# Side-chain replacements in an antibody Fv against a Bacillales SCP2 domain-containing protein

The target is an SCP2 domain-containing protein from Bacillales.

Target sequence: MGNPLNALSLDEIWAKIGQELEAKPEPIQDEHIRYEFIIDEKGEVTRWQLLLDKGRAEIFPGIAGEPACTLELSGKHFRKLLTGDLNSMAAFMTGKLKVFGNVGFALKLENLLKEYQFTG

Starting Fv: VH: QVQLQQSGAELVKPGASVKLSCTPSGFKSTFPYIQWVKQRPEQGLEWIGRIFIKIGISKYDPKFQGKATITADTSSNTAYLQLSSLTSEDTAVYYCASSSPSPDSFNAMSYWGQGTTVTVSS VL: DIEMTQSPSSLGVSVGEKVTMSCKSSQNILDDDEPELRRAWYQQKPGQSPKLLIYWASNRYSGVPDRFTGTGSGTDFTLTISSVKAEDLAVYYCQQNYNGVFTFGAGTKLELK

Predicted complex (target, then binder):
């Protein structure tokens, strides 16, 4: 069965992320962190930031503040990360996922994403 | 109770610009997704583009690049369609549309405004 | 370049007849694994805004009578009205979303005799 996020563009996926985080704030109630994502979607590279602050989530296209952690990956691997289908350690070791800043925060993000279903 | 409130009819001269508005209300999510659609008299539907109001990201049909500018004001929860360098070919009804309150329906337009008529006359 | 070819452009029918209209997307949708999720049908009656009838190629939107049936896969999909009523006088549009760019078919005008 294919990844249902393949039917969505990146901006539609980010809207879905915002909707799910808004609907279920409990997993992010204790967060105070800004993530950055650099996503290569079929040759078009875009930058996104996700601010998690005590149960609230804000999504920014481009640079809106200093991130604690930056993840760089393809649009394909971004979709797999969101659905829990990305082997993050293997992707990191092979360069398919690049992490800048505190790697521990990238691991926290992966665990946090398991609390959500971004498919639909 | 989902509603898309569109601004009123416009009568404008060639070469001018016009700015139309669309204000969604009654959505469960705070991430409204507003699309703009053009319909010339007795013609079909043409998709212009769309915007996520809260994020401010827009996307356009290439044939409307340079003609249309889609923006949003998050404080008023309003999307705008600005049309520049108006000609008689811009005379049309302009609809705003959005998806179902369900976040899973980004691939369809389940709610439509009543349309704003723009008439470009010399 | 993604195009939608919709046929026929117009159709005259009597009340109670079965009507079928079709949409065909261009062959340039090469990496689309589930094209059905990106297909919709709309009805527009004279003087009114369009209304969603069918989403995901075959799912009737809330309140749509079961005489309206959407089918199809790949590049070809259809809308069928099993027994036309006078209130079905409208123009019908198919639509797809590919990578965030929406495209409408040119429409099928249903006229009652």
């Amino acid at each position: 069965m294919g990844n249902p996020l393949n039917a969505l563009s990146l901006d539609e996926i980010w809207a879905k992320i915002g909707q799910e985080l808004e609907a279920k704030p409990e997993p992010i109630q204790d967060e105070h962190i800004r993530y950055e994502f650099i996503i290569d979607e079929k040759g078009e590279v875009t930058r996104w930031q996700l601010l998690l602050d005590k149960g609230r989530a804000e999504i920014f296209p481009g640079i809106a503040g200093e991130p604690a952690c930056t993840l760089e990956l393809s649009g394909k691997h971004f979709r797999k990360l969101l659905t829990g289908d990305l082997n993050s350690m293997a992707a990191f070791m092979t360069g398919k996922l690049k992490v800048f800043g505190n790697v521990g925060f990238a691991l926290k993000l992966e665990n946090l994403l398991k609390e959500y279903q971004f498919t639909g | 109770q989902v509603q898309l409130q569109q601004s009123g009819a416009e009568l404008v001269k060639p070469g001018a610009s016009v700015k139309l508005s669309c204000t969604p209300s009654g959505f469960k999510s705070t991430f409204p997704y507003i699309q703009w659609v053009k319909q010339r008299p007795e013609q079909g539907l043409e998709w212009i583009g769309r915007i996520f109001i809260k994020i401010g990201i827009s996307k356009y049909d290439p044939k409307f690049q340079g003609k249309a500018t889609i923006t949003a004001d998050t404080s008023s929860n309003t999307a705008y369609l600005q049309l520049s360098s108006l000609t008689s070919e811009d005379t049309a009804v302009y609809y705003c549309a959005s998806s179902s309150p369900s976040p899973d329906s980004f691939n369809a337009m389940s709610y439509w405004g009543q349309g704003t008529t723009v008439t470009v006359s010399s | 370049d993604i195009e939608m070819t919709q046929s026929p452009s117009s159709l005259g029918v009597s009340v109670g007849e079965k009507v079928t209209m079709s949409c065909k997307s261009s062959q340039n949708i090469l990496d689309d694994d589930e094209p059905e999720l990106r297909r919709a049908w709309y009805q527009q009656k004279p003087g009114q805004s369009p209304k969603l009838l069918i989403y995901w190629a075959s799912n009737r939107y809330s309140g749509v009578p079961d005489r309206f049936t959407g089918t199809g896969s790949g590049t070809d999909f259809t809308l069928t009205i099993s027994s036309v009523k006078a209130e079905d006088l409208a123009v019908y549009y198919c639509q797809q979303n590919y990578n965030g760019v929406f495209t409408f078919g040119a429409g099928t005008k249903l006229e009652l005799k």

All structures and binding effects described here are computed predictions, not measurements.

## H:I55T/L:R38S

The first mutant, H:I55T/L:R38S, lowers predicted binding (H: and L: mark the binder's heavy and light chains, target residues have no prefix, and each chain is numbered sequentially). It puts small hydroxyl side chains in place of a hydrophobic CDR-H2 residue and a positive CDR-L1 residue. Neither it nor the starting Fv docks reliably, so contacts cannot explain the drop. The starting Fv remains the parent sequence.

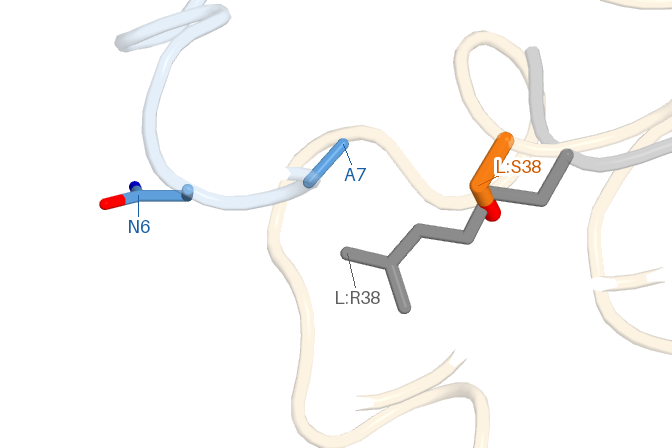
L:R38S near Asn6 and Ala7, with the old side chain in gray, the new one in orange and target residues in blue. In every panel, a dashed line is a polar contact in that particular model; the text follows the consensus of the predictions, so the two can differ.

## H:F31Y/H:P103I

The predicted outcome for H:F31Y/H:P103I is a gain of affinity, and a defined complex emerges. In CDR-H1, H:Tyr31 lies against Gly18, Gln19 and Glu22 on a target helix and Ile59 on a strand, and makes a backbone hydrogen bond to Gln19. H:Ile103 in CDR-H3 has no consistent partner, although removing proline could change the loop's shape, so neither replacement can be credited alone. Both enter the parent sequence.

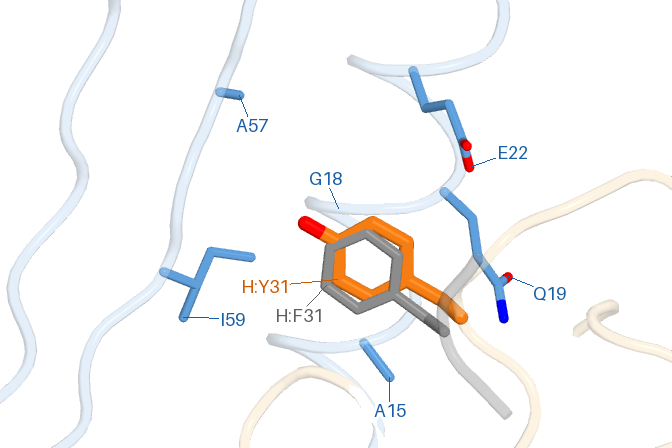
H:F31Y with Gly18, Gln19, Glu22, Ile59 and neighboring target residues.

## H:T30K

The expected effect of H:T30K on affinity is strongly detrimental. In the parent sequence, H:Thr30 of CDR-H1 rests against Glu22 and hydrogen-bonds to it through both backbone and side chain. The mutant cannot be placed on the target with confidence. Although lysine complements glutamate in charge, it is probably too long and flexible to reproduce this close arrangement. Threonine is retained.

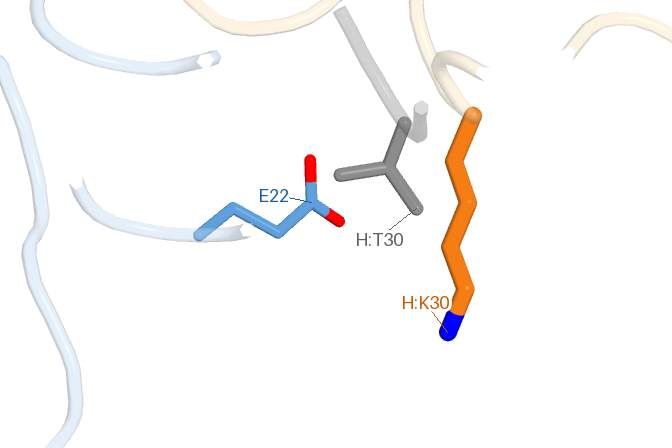
H:T30K beside Glu22, with the mutant laid onto the pose of the parent sequence.

## H:F106L/L:D31N/L:L37I

With H:F106L/L:D31N/L:L37I on the binder, computed affinity decreases relative to the parent sequence. H:Phe106 in CDR-H3 covers Glu12 and Ala15, whereas leucine meets Leu8 instead. In CDR-L1, L:Asp31 grazes Lys42 and L:Leu37 contacts Ala7, and neither successor holds a steady contact. Elsewhere, H:Tyr33 gains a hydrogen bond to Glu12, while H:Lys59 loses its salt bridge to Asp11. Poorer packing plausibly contributes, but the effects cannot be separated, and none of the replacements is kept.

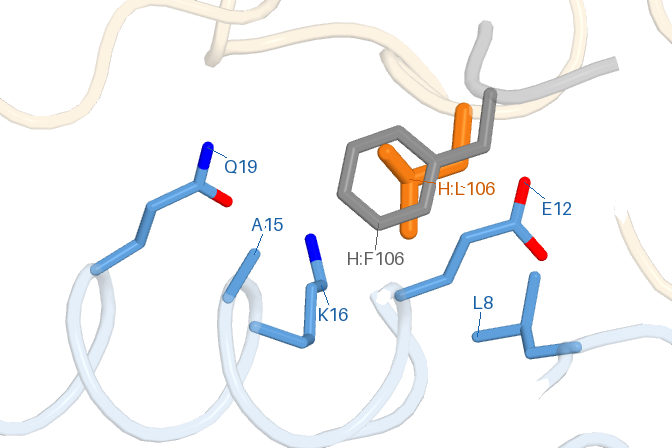
H:F106L with Leu8, Glu12, Ala15, Lys16 and Gln19.

## H:R50T/H:F52S/L:D32S

H:R50T/H:F52S/L:D32S greatly weakens modelled binding and leaves no dependable pose. In CDR-H2 of the parent sequence, H:Arg50 forms salt bridges with Asp11 and Glu12 and a hydrogen bond to Ser9, while H:Phe52 lies across Asp11, Glu12 and Ala15. L:Asp32 in CDR-L1 only brushes Asn6. Removing both positive charge and aromatic surface from the acidic end of the helix is the likeliest cause, though no replacement is isolated. The parent sequence stands.

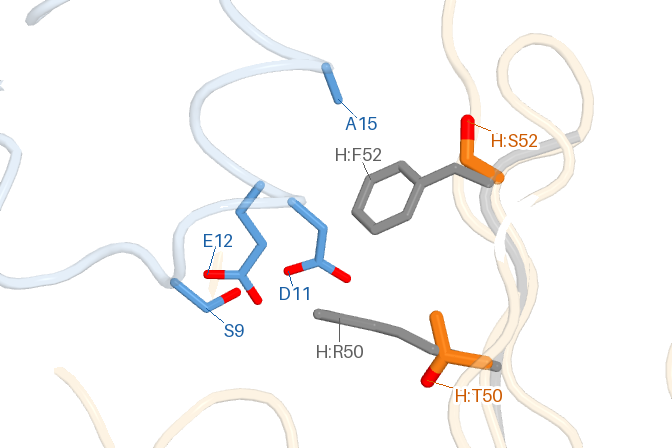
H:R50T/H:F52S near Ser9, Asp11, Glu12 and Ala15, with the mutant superimposed on the pose of the parent sequence.

## H:I103V/H:F106I

Given H:I103V/H:F106I, binding is expected to be sharply diminished, and the docking becomes uncertain. Of these CDR-H3 residues, H:Ile103 has no stable contact to lose, while H:Phe106 presses on Glu12 and Ala15. A β-branched isoleucine may be a poor substitute for the flat ring, although valine could also affect the loop. Both replacements are discarded.

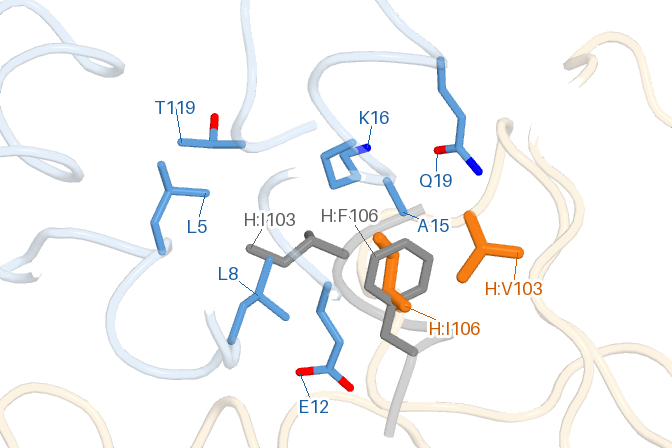
H:I103V/H:F106I with Leu5, Leu8, Glu12, Ala15, Lys16, Gln19 and Thr119.

## H:F106L

With H:F106L alone, predicted binding goes down steeply. The ring's contacts with Glu12 and Ala15 give way to an unresolved complex, which suggests that hydrophobicity is insufficient here without phenylalanine's size and shape. The contacts do not explain why the same replacement costs less alongside L:D31N/L:L37I. H:Phe106 stays.

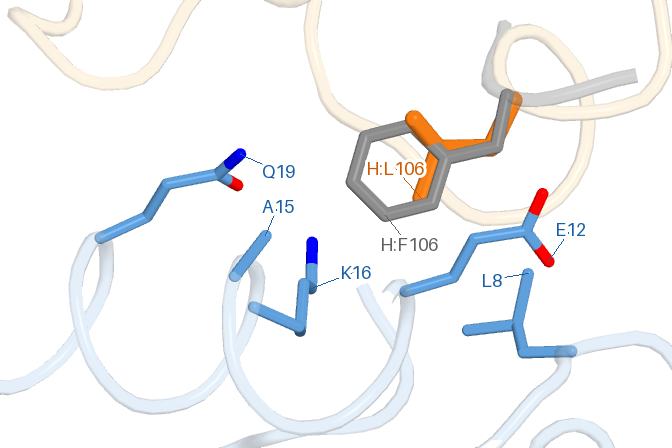
The single replacement H:F106L among Leu8, Glu12, Ala15, Lys16 and Gln19.

## H:I57K/L:E34D/L:F102Y

For H:I57K/L:E34D/L:F102Y, the prediction is a gain of affinity. In CDR-L3, L:Phe102 has no regular partner, but tyrosine adds a hydroxyl and hydrogen-bonds to Glu12. In CDR-L1, the shorter L:Asp34 turns a marginal contact with Gly2 into a hydrogen bond to its backbone. H:Lys57 in CDR-H2 keeps isoleucine's contact with Trp48 but not that with Pro61.

CDR-H3 also engages further, with a backbone hydrogen bond from H:Pro101 to Lys16 and H:Ile103 resting against Lys16 and Thr119. Meanwhile, H:Ile55 leaves Ala15 and Ile59, and the salt bridge between H:Lys59 and Asp11 disappears. The new interactions appear to outweigh these losses, and the replacements join the parent sequence as a group, their individual contributions unknown.

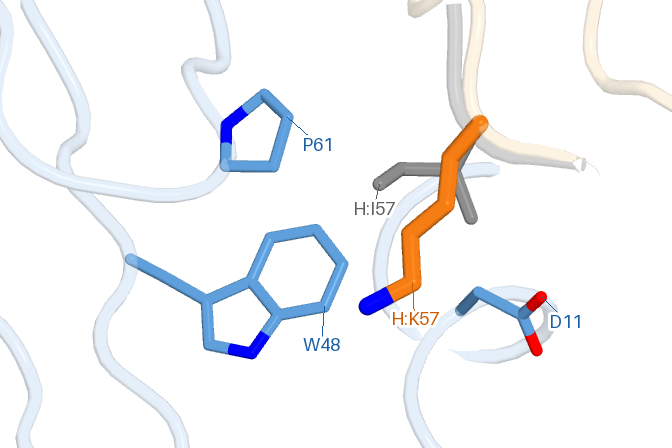
H:I57K with Asp11, Trp48 and Pro61.

## H:F106M

The computed effect of H:F106M on affinity is detrimental. H:Phe106 now spans Leu8, Glu12, Ala15, Lys16 and Gln19, of which methionine keeps only Leu8 and Lys16. H:Ile55 regains Ile59, but H:Ile103 loses Lys16, and L:Arg38 approaches the like-charged Lys42. As with leucine and isoleucine, a nonaromatic side chain seems unable to cover this helical surface. The parent sequence is unchanged.

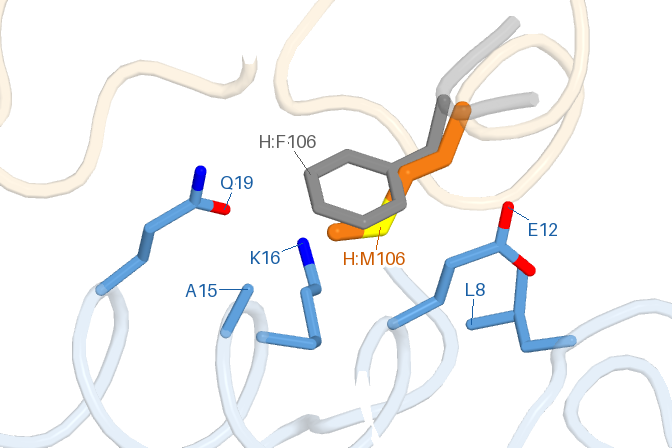
H:F106M with Leu8, Glu12, Ala15, Lys16 and Gln19.

## H:S29D

In the H:S29D mutant, predicted affinity is decreased relative to the parent sequence. H:Ser29 in CDR-H1 hydrogen-bonds to Glu22, whereas aspartate merely skims Gln19 and Glu22. H:Tyr31 picks up Ala15, and H:Phe106 loses Gln19. The penalty probably comes from exchanging a hydrogen-bond donor for a negative charge beside a carboxylate. Serine is kept.

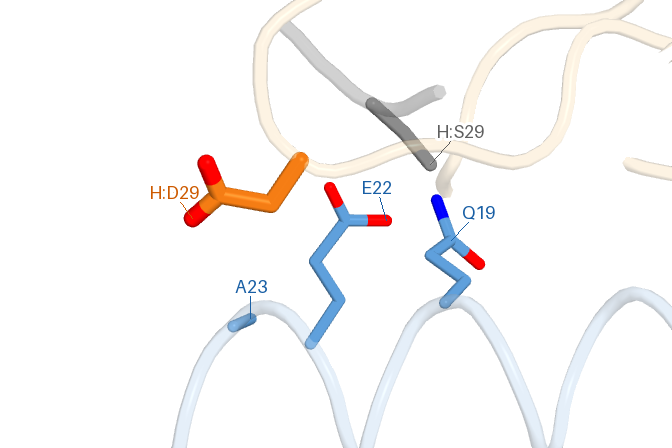
H:S29D near Gln19, Glu22 and Ala23.

## H:I55V

H:I55V has essentially no effect on modelled binding. Valine preserves this CDR-H2 position's contact with Pro61, so isoleucine's extra carbon appears dispensable. H:Phe52 gains Trp14, while H:Tyr31 loses Ile59 and H:Ile103 loses Lys16. With no clear advantage, the replacement is not carried forward.

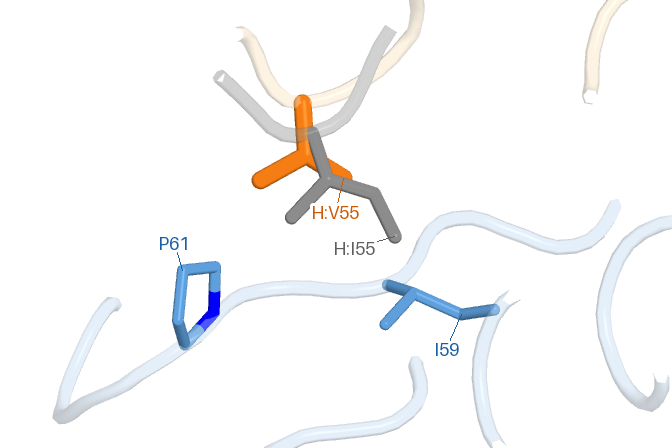
H:I55V beside Ile59 and Pro61.

## L:N97Y

Given L:N97Y, the expectation is greatly diminished binding. L:Asn97 in CDR-L3 makes only a glancing contact with Ala7, yet the mutant has no well-defined binding mode. That contact alone does not explain so large a loss; the bulky ring may crowd the target or disturb neighboring binder loops. Asparagine remains.

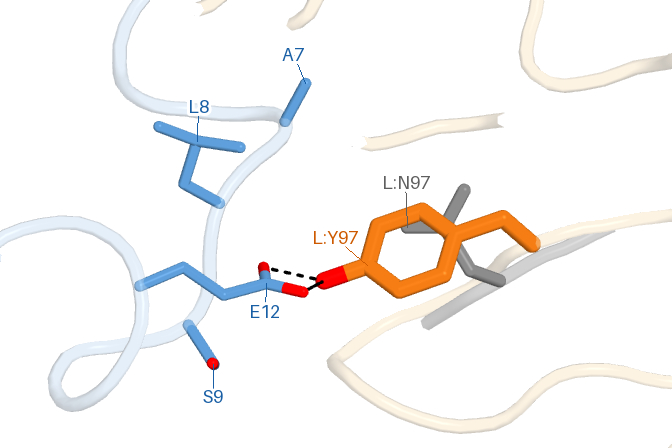
L:N97Y with Ala7, Leu8, Ser9 and Glu12.

## H:I55V/L:D31W/L:Y102N

With H:I55V/L:D31W/L:Y102N, predicted binding falls sharply, and no reliable complex forms. In the parent sequence, H:Ile55 touches Pro61, L:Asp31 now forms a salt bridge with Lys42, and L:Tyr102 hydrogen-bonds to Glu12. Because H:I55V alone is roughly neutral, the light-chain replacements are the likelier cause: tryptophan cannot form the ion pair, and asparagine may be too short to reach Glu12. None is adopted.

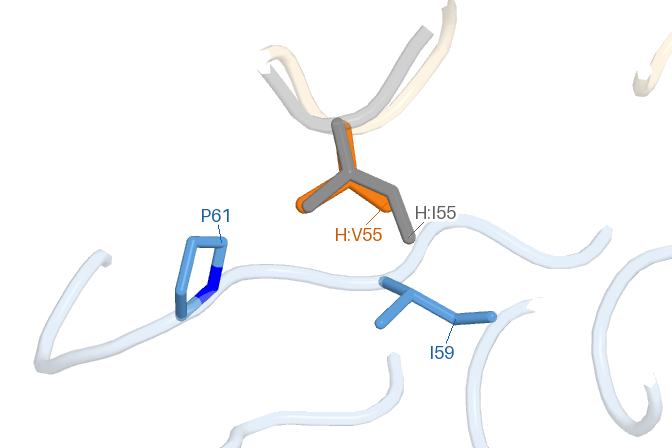
The H:I55V replacement of this mutant, with Ile59 and Pro61.

## H:Y33F

The predicted result of H:Y33F is a gain of affinity. H:Tyr33 in CDR-H1 has no persistent target contact, whereas phenylalanine settles against Asp11, Glu12 and Ala15. Removing the hydroxyl plausibly lets the ring approach the helix without burying a polar group. H:Tyr31 also gains Ala15, and H:Ile55 takes over the Trp48 contact from H:Lys57. The replacement is kept.

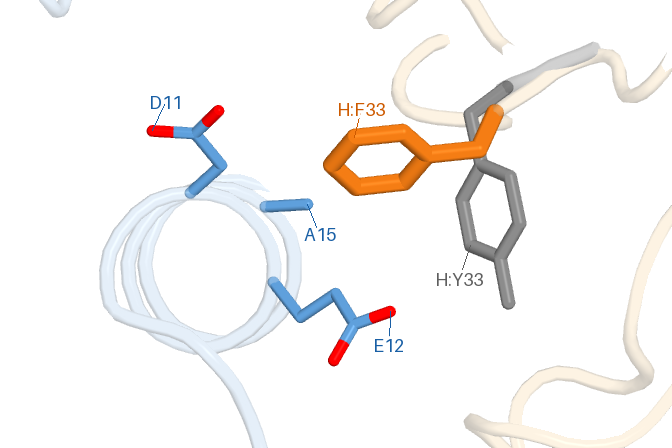
H:Y33F with Asp11, Glu12 and Ala15.

## H:F31Y/H:Y33F/H:I57K/H:P103I/L:E34D/L:F102Y

The best design overall combines these replacements. It is predicted to bind far better than the starting Fv, although confidence in its modelled interface is only moderate.

Final Fv: VH: QVQLQQSGAELVKPGASVKLSCTPSGFKSTYPFIQWVKQRPEQGLEWIGRIFIKIGKSKYDPKFQGKATITADTSSNTAYLQLSSLTSEDTAVYYCASSSPSIDSFNAMSYWGQGTTVTVSS VL: DIEMTQSPSSLGVSVGEKVTMSCKSSQNILDDDDPELRRAWYQQKPGQSPKLLIYWASNRYSGVPDRFTGTGSGTDFTLTISSVKAEDLAVYYCQQNYNGVYTFGAGTKLELK

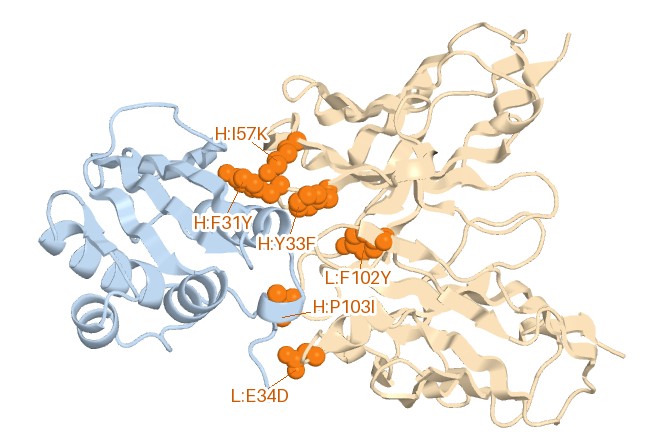
The final complex, with the target in pale blue, the binder in pale orange and side chains that differ from the start as orange spheres.

The predictions favor aromatic coverage of the target helix from Asp11 to Glu22, supplied by H:Tyr31, H:Phe33, H:Phe52 and H:Phe106, all of which touch the small Ala15. Single replacements support phenylalanine over tyrosine at H:33, and over leucine or methionine at H:106. At the edge of this patch, either isoleucine or valine at H:55 suits Pro61.

Around the rings, the predictions favor polar groups matched in length as well as charge. Glu22 is best served by the short hydroxyl side chains of H:Ser29 and H:Thr30. Asp11 pairs with the positive H:Arg50 and H:Lys57, Glu12 with the hydroxyl of L:Tyr102, and the backbone of Asn6 and Ala7 with L:Arg38, although these binder positions are tested only in combination. For predicted affinity, the changes to avoid are an acid at H:29, a long basic side chain at H:30, loss of the ring at H:106, a bulky ring at L:97, and joint truncation of H:Arg50 and H:Phe52.